# Fitting a nanobody to a helix-and-strand surface

The site on this gammaproteobacterial antibiotic biosynthesis monooxygenase posed a mixed chemical problem. Its helices and strands placed greasy side chains beside charges and backbone groups, so a binder had to cover nonpolar surface without leaving polar atoms unpaired. All structures and binding outcomes here were computed rather than measured.

Target: MLTIIARPTVDPTQLEKVKAAMLELVMQSRQEEGCLFYELHQDKQQSNRFVFVETWQNKALWKQHMEGEAIRTFNEKISGAIIGFELQEMTKIA

Starting nanobody: QVQLVESGGGLVQPGGSLRLSCAASGSSGLILASGWYRQAPGKQRELVAHIYIFGFIKYADSVKGRFTISRDNAKNTVYLQMNSLKPEDTAVYYCNEKYIDFDSSDEDGLDFEDSWGQGTQVTVSS

Modelled complex:
């Protein structure tokens, strides 16, 4: 089981466009093989900062997601409006 | 494993230009960031420019407006165009790639890798 924390920072001038694309990405990703959990959170104090919390069955299925149509479509829609990005792998301990 | 080879360094007069190239070979997985660092004698290595996943570009303040990073995906090569060079730009320039290697033996874990070239010397001197 693979837990992913992804932390995009969005260009604040493009926030509504990117947020809409992120919501579409969540809906599409939840349908993908191996996706066990997929949520999007928005920071209350810095509204252009987001956190994806994801759980995948294994590394191979997460790789397939990252190479898949949902991510490709997202990347096209955002047109480079992600201005920061951090990725962490986590162990679920509780 | 990714192997990185830099080229394009040399000796140039102040105000001159150079173009650095970094050719990547070998297996790479998901590229998180690609770009350039530099290290002058007696100083710590510092970021010059990176292209990140999803297309974000970051420059050091000291090079903004003078340096341009770009990537040619067909050649798997990252370029640094350096214009209006100053003596302060004298350093060894290192290509760097941060990526996730999917070919590791750990079936359940991601293998975060940080690959470096051997460096190319840039000298700006009158």
């Amino acid at each position: 089981m693979l837990t992913i924390i992804a932390r995009p920072t969005v260009d604040p001038t493009q926030l509504e466009k990117v947020k809409a694309a992120m919501l579409e990405l969540v809906m599409q990703s939840r349908q993908e093989e191996g996706c066990l959990f997929y949520e999007l959170h928005q920071d209350k104090q810095q509204s252009n900062r987001f956190v994806f919390v994801e759980t995948w069955q294994n590394k191979a299925l997460w790789k397939q997601h990252m190479e898949g149509e949902a991510i490709r479509t997202f990347n096209e829609k955002i047109s480079g409006a992600i201005i920061g990005f951090e990725l962490q792998e986590m162990t679920k301990i509780a | 494993q990714v192997q990185l080879v830099e080229s394009g360094g040399g000796l140039v007069q102040p105000g001159g230009s150079l173009r650095l190239s970094c050719a990547a070979s070998g297996s790479s997985g998901l590229i998180l960031a690609s770009g350039w660092y530099r290290q002058a004698p007696g100083k710590q290595r510092e970021l010059v420019a990176h292209i990140y996943i999803f297309g974000f570009i970051k420059y050091a303040d000291s090079v903004k407006g003078r340096f341009t990073i770009s990537r040619d995906n067909a050649k798997n090569t990252v370029y640094l165009q350096m214009n209006s060079l100053k003596p302060e730009d004298t350093a060894v320039y290192y290509c760097n790639e941060k990526y996730i290697d999917f070919d590791s033996s750990d079936e359940d874990g991601l293998d975060f890798e940080d690959s470096w070239g051997q460096g190319t010397q840039v000298t700006v001197s009158s």

Numbering ran sequentially along each chain. Each candidate was made by mutating the parent, the best nanobody so far.

## p.Phe102Ile

Phe102, in the binder's CDR3 loop, lay against target Lys59, Trp62 and Lys63. The isoleucine variant's affinity was estimated to be far below the parent's. Ile102 reached only target Lys63, suggesting that the broad ring was needed to span this helical patch.

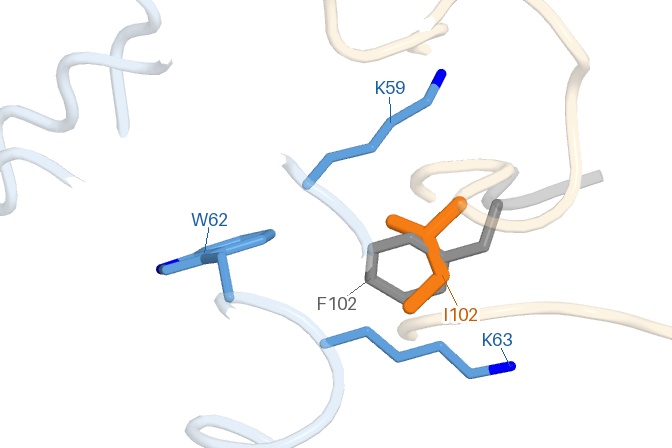
The p.Phe102Ile mutation, with the old side chain gray, the new one orange, and target Lys59, Trp62 and Lys63 blue. The close-ups each come from a single predicted structure, whose polar contacts are dashed; the text goes by what most predictions agree on, which may be fewer bonds.

## p.Phe54Val + p.Phe102Leu + p.Asp108Glu

CDR2's Phe54 nestled among target Phe74, Asn75, Ile78, Ile82 and Phe85. Binder Phe102 covered the helical patch, and Asp108 grazed target Leu2 and Glu89. Computed against the parent, the outcome was strongly negative for binding. No reliable pose emerged. Losing two rings was a plausible cause, but the mutations were not separated.

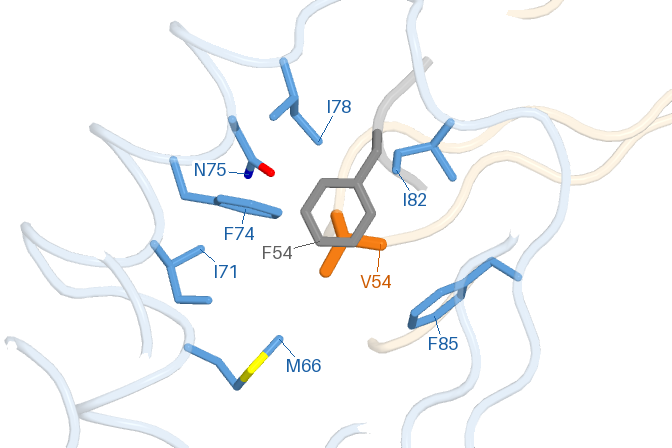
The p.Phe54Val mutation among target Phe74, Ile78, Ile82 and Phe85.

## p.Phe54Ala

Binder Phe54 alone was cut back, within its largely nonpolar pocket. The predicted outcome for binding was a steep decline. The candidate could not be placed with confidence, consistent with the ring serving as an anchor.

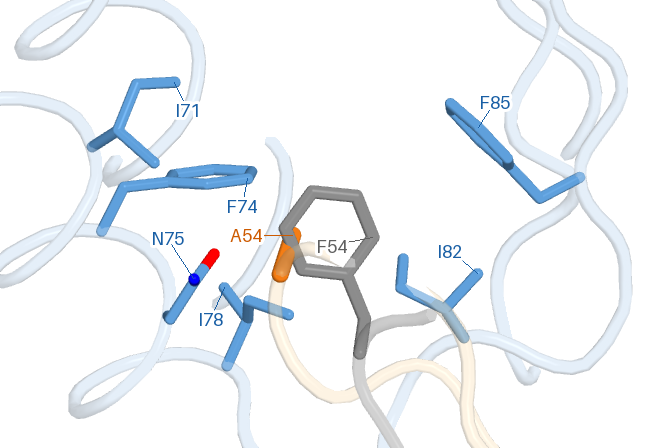
The p.Phe54Ala mutation beside target Phe74, Asn75 and Phe85.

## p.Phe56Tyr + p.Phe102Arg + p.Leu110Tyr

Binder Phe56 touched target Ile83, Phe102 covered the helical patch, and Leu110 sat among target Leu2, Lys59, Trp62 and Glu89. Relative to the parent, the modelled binding outcome was a large loss. The pose became uncertain. Larger, more polar side chains may have suited these surfaces poorly.

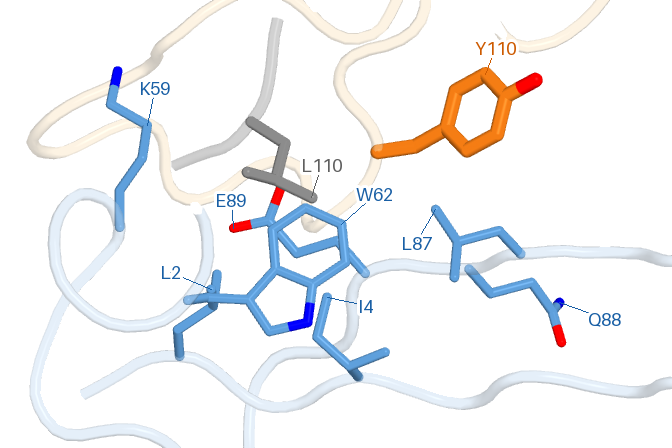
The p.Leu110Tyr mutation overlaid on the parent's pose, near target Leu2, Trp62 and Glu89.

## p.Ile53Leu + p.Asp106Asn + p.Leu110Ile

Binder Ile53 met target Phe85, while Asp106 and Leu110 made backbone hydrogen bonds to target Lys59 and Glu89, respectively. Predicted binding was diminished. All three replacements kept their partners, so the contacts did not explain the decline.

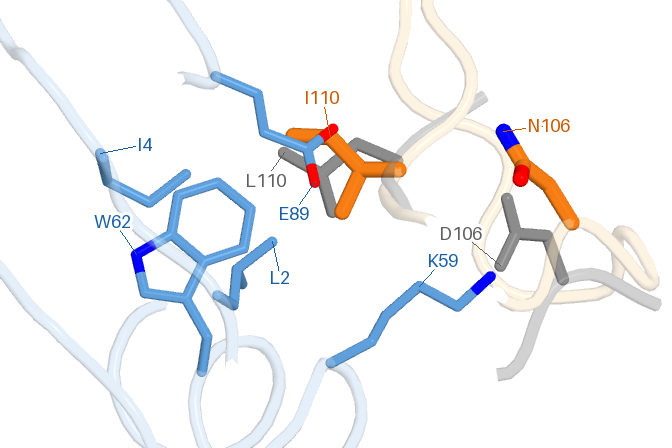
The p.Leu110Ile and p.Asp106Asn mutations with target Leu2, Lys59, Trp62 and Glu89.

## p.Ile100Phe

CDR3's Ile100 rested on target Trp62. The phenylalanine variant's estimated affinity was much lower than the parent's. No dependable pose was found, perhaps because the space could not accept a larger, rigid ring.

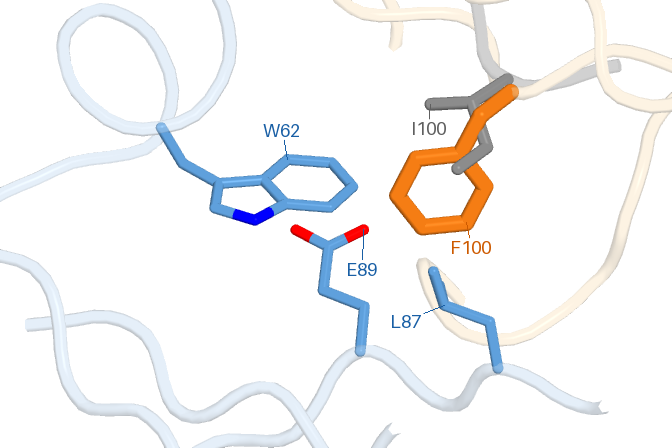
The p.Ile100Phe mutation near target Trp62, Leu87 and Glu89.

## p.Phe56Val + p.Phe102Thr + p.Ser104Gly

Binder Phe56 met target Ile83, Phe102 spanned the helical patch, and Ser104 brushed target Lys59. The computed outcome was negative for binding. Val56 reached target Ile82, Ile83 and Gly84, and CDR3 gained hydrogen bonds to target Lys59. However, Thr102 retained only target Lys63, and binder Phe112 left target Leu87. The lost packing probably outweighed the gains.

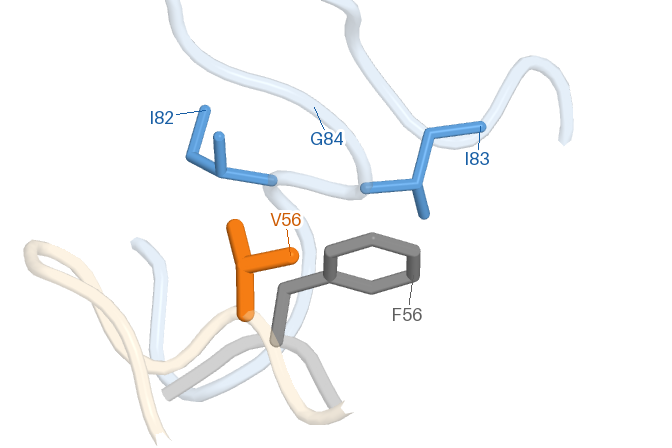
The p.Phe56Val mutation against target Ile82, Ile83 and Gly84.

## p.Phe112Ser

Serine replaced CDR3's Phe112, which covered target Leu87. Binding was predicted to decline sharply. Ser112 held no lasting contact, and was presumably too small and polar to cover this hydrophobic strand residue.

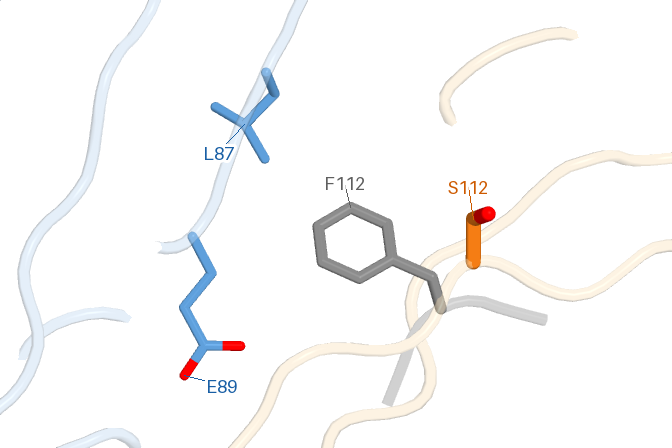
The p.Phe112Ser mutation beside target Leu87 and Glu89.

## p.Leu110Ser

Binder Leu110 bridged target Leu2, Lys59, Trp62 and Glu89. Against the parent, the modelled binding outcome was a loss. Ser110 kept neither that packing nor the backbone bond to target Glu89. New contacts elsewhere, with target Phe85, Leu87 and Lys59, apparently could not replace the leucine.

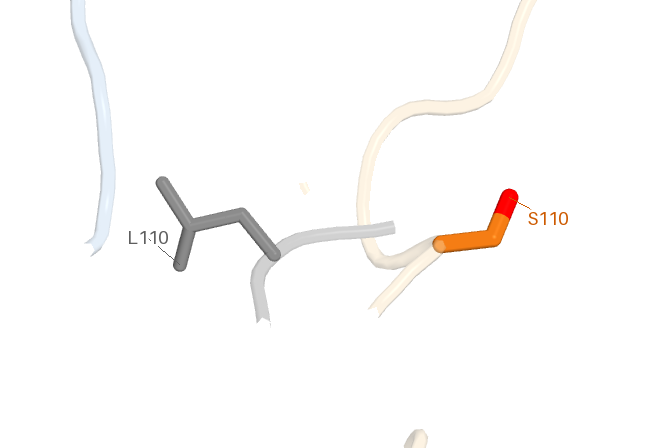
The p.Leu110Ser mutation, with the parent overlaid on the new pose.

## p.Gly109Ser

CDR3's Gly109 made a backbone hydrogen bond to target Lys59. Predicted binding was enhanced, and this candidate became the parent. Ser109 kept the bond, while binder Glu107 and Asp108 gained hydrogen bonds to the backbones of target Lys59 and Met1, respectively. Serine is less flexible than glycine and may have steadied the loop in a useful shape.

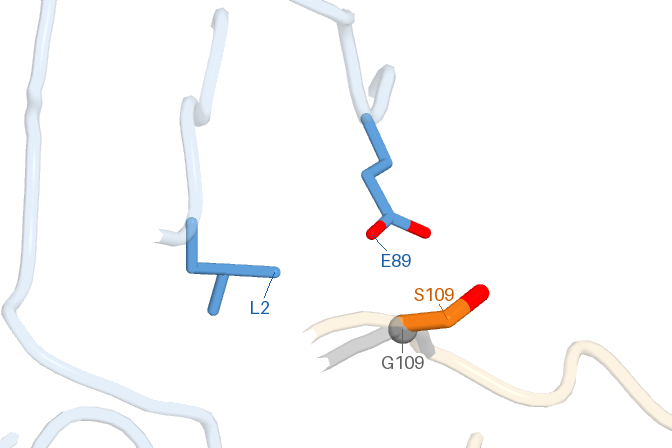
The p.Gly109Ser mutation near target Leu2 and Glu89.

## p.Glu107Pro

Binder Glu107 paired backbone to backbone with target Lys59. The proline variant's affinity was estimated to be close to the parent's, and it was not kept. The bond survived, suggesting that it did not depend on the glutamate side chain.

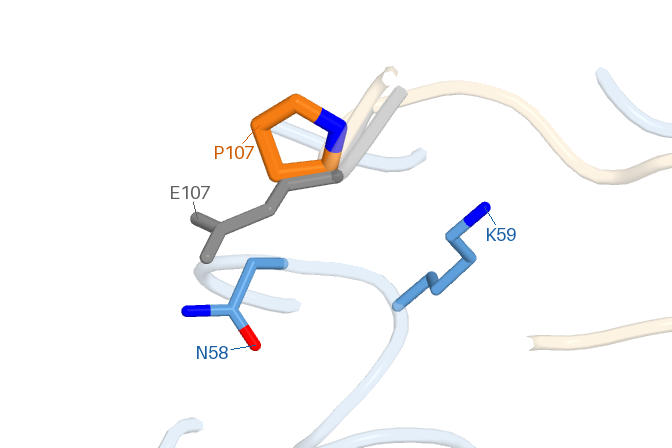
The p.Glu107Pro mutation beside target Asn58 and Lys59.

## p.Ser28Asp

CDR1's Ser28 had no persistent target partner. Computed against the parent, binding was flat, so the parent stayed. Asp28 formed a salt bridge with target Lys63 but also approached target Glu67, and attraction and repulsion may have cancelled.

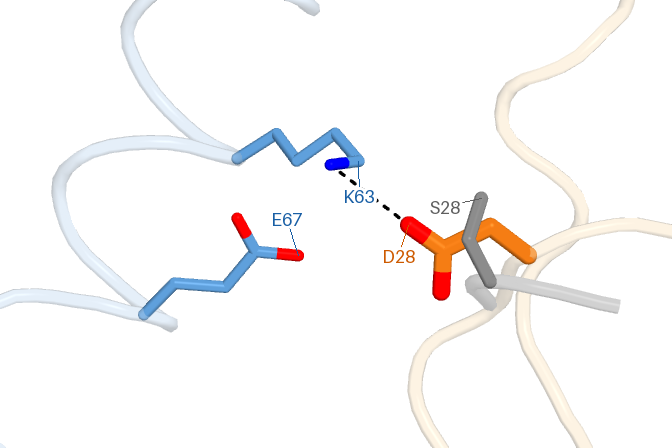
The p.Ser28Asp mutation with target Lys63 and Glu67.

## p.Tyr52Gln + p.Ile53Leu + p.Ser104Gly

Binder Tyr52 lacked a stable contact, Ile53 touched target Phe85, and Ser104 hydrogen-bonded to target Lys59. The predicted binding outcome was a gain, and all three mutations were carried forward.

Gln52 bonded to the backbone of target Phe85, Leu53 kept its packing, and Gly104 retained a backbone bond. Binder Phe102 and Glu107 gained contacts at target Lys59, and Glu107 also at Ala60, although binder Ser109 lost its bond. Glutamine's amide plausibly satisfied an available strand backbone group, but no mutation could be credited alone.

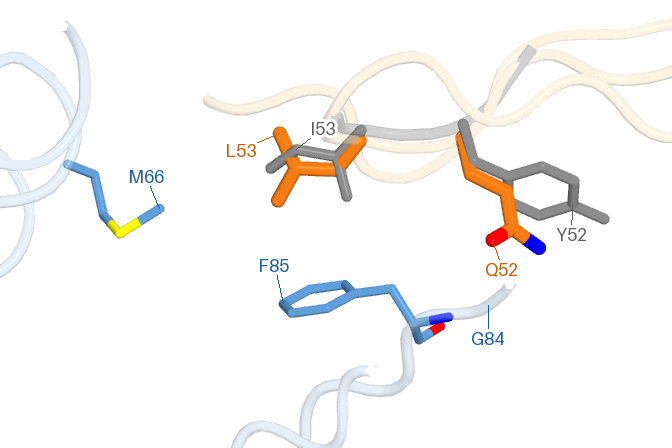
The p.Ile53Leu and p.Tyr52Gln mutations near target Met66, Gly84 and Phe85.

## p.Phe112Lys

Binder Phe112 now lay across target Leu87 and Glu89. Compared with the parent, the modelled binding outcome was a loss. Lys112 hydrogen-bonded to the backbone of target Leu87, while CDR3 packing on target Lys59 thinned. As with serine, a polar group seemed a poor substitute for the ring.

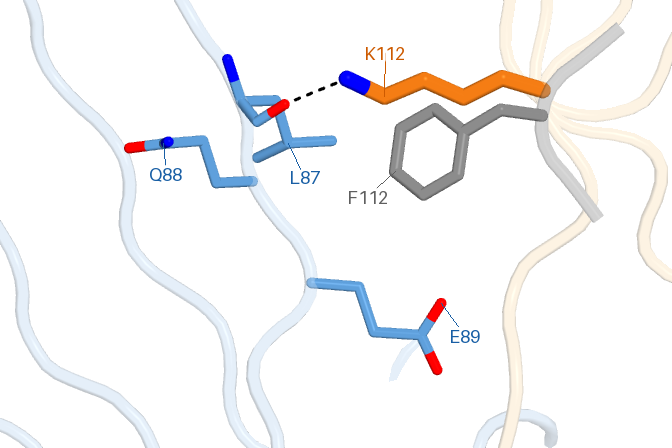
The p.Phe112Lys mutation along target Leu87, Gln88 and Glu89.

## p.Phe54Asn + p.Asp108Glu + p.Ser109Asp

Binder Phe54 filled its pocket, Asp108 bonded to target Met1, and Ser109 skimmed target Leu2, Lys59 and Glu89. Predicted binding was greatly diminished. No trustworthy pose emerged, as with every replacement of Phe54. That made the missing ring the likeliest cause, though the other mutations may have contributed.

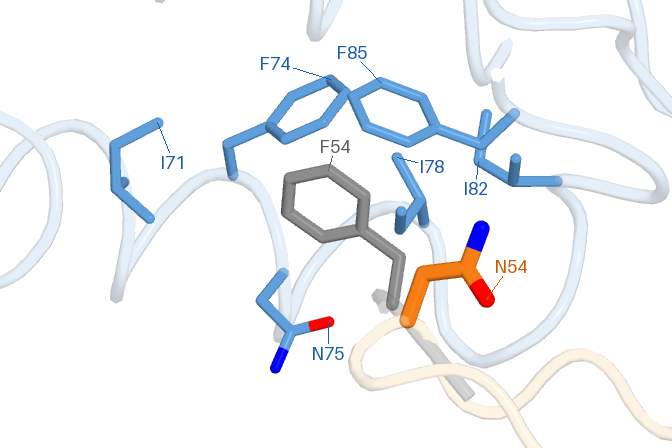
The p.Phe54Asn mutation overlaid on the parent's pose, among target Phe74, Ile82 and Phe85.

## p.Phe56Ala

CDR2's Phe56 leaned on target Ile82 and Ile83. The alanine variant's affinity was estimated to be higher, and it became the parent. Ala56 kept both contacts and added target Gly84, while binder Phe54 lost target Ile78. A small side chain may have let the loop settle closer to the strand. Valine had made the same contacts, but its accompanying mutations could have masked any benefit.

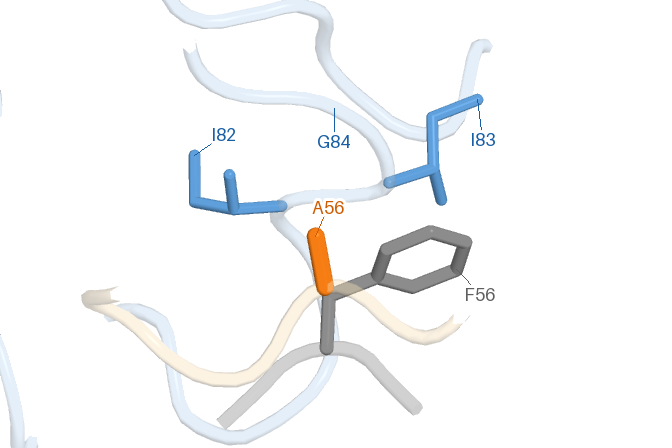
The p.Phe56Ala mutation against target Ile82, Ile83 and Gly84.

## p.Leu53Gly

Binder Leu53 rested against target Phe85. The computed outcome was negative for binding. Gly53 only grazed target Ile82 and Phe85, and binder Phe54 lost contact with target Ile71. The leucine probably both covered the strand and supported the neighbouring anchor.

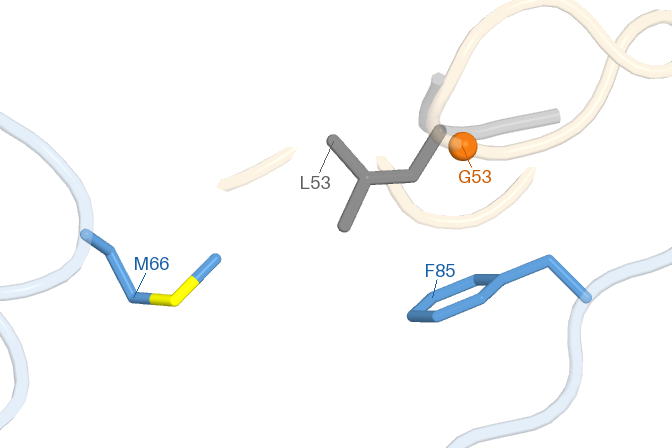
The p.Leu53Gly mutation near target Met66 and Phe85.

## The resulting design and the target's preferences

The best design carried p.Tyr52Gln + p.Ile53Leu + p.Phe56Ala + p.Ser104Gly + p.Gly109Ser. Its predicted binding was far better than the starting nanobody's, with a confidently modelled interface.

Final nanobody: QVQLVESGGGLVQPGGSLRLSCAASGSSGLILASGWYRQAPGKQRELVAHIQLFGAIKYADSVKGRFTISRDNAKNTVYLQMNSLKPEDTAVYYCNEKYIDFDGSDEDSLDFEDSWGQGTQVTVSS

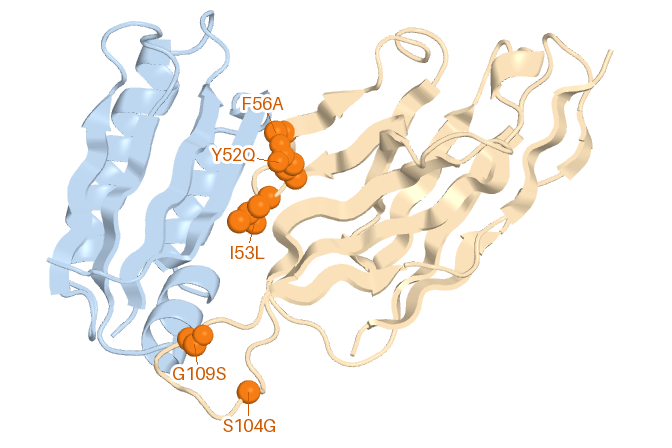
The whole final complex, with the target pale blue, the binder pale orange and the mutated side chains as orange spheres.

The predictions favored hydrophobic anchors on two binder loops. In CDR2, Phe54 filled the pocket by target Phe74 and Phe85, supported by an aliphatic residue at 53. In CDR3, Ile100, Phe102 and Leu110 surrounded target Trp62, and Phe112 covered target Leu87.

Around these anchors, they favored a small side chain at binder position 56, serine over glycine at 109, and hydrogen bonds to target Lys59 and the Phe85 backbone, although Gln52 and Gly104 were tested only in combinations. A salt bridge beside a like charge brought no predicted benefit. The changes to avoid were shrinking the anchors, making them polar, or putting a bulky ring at binder position 100.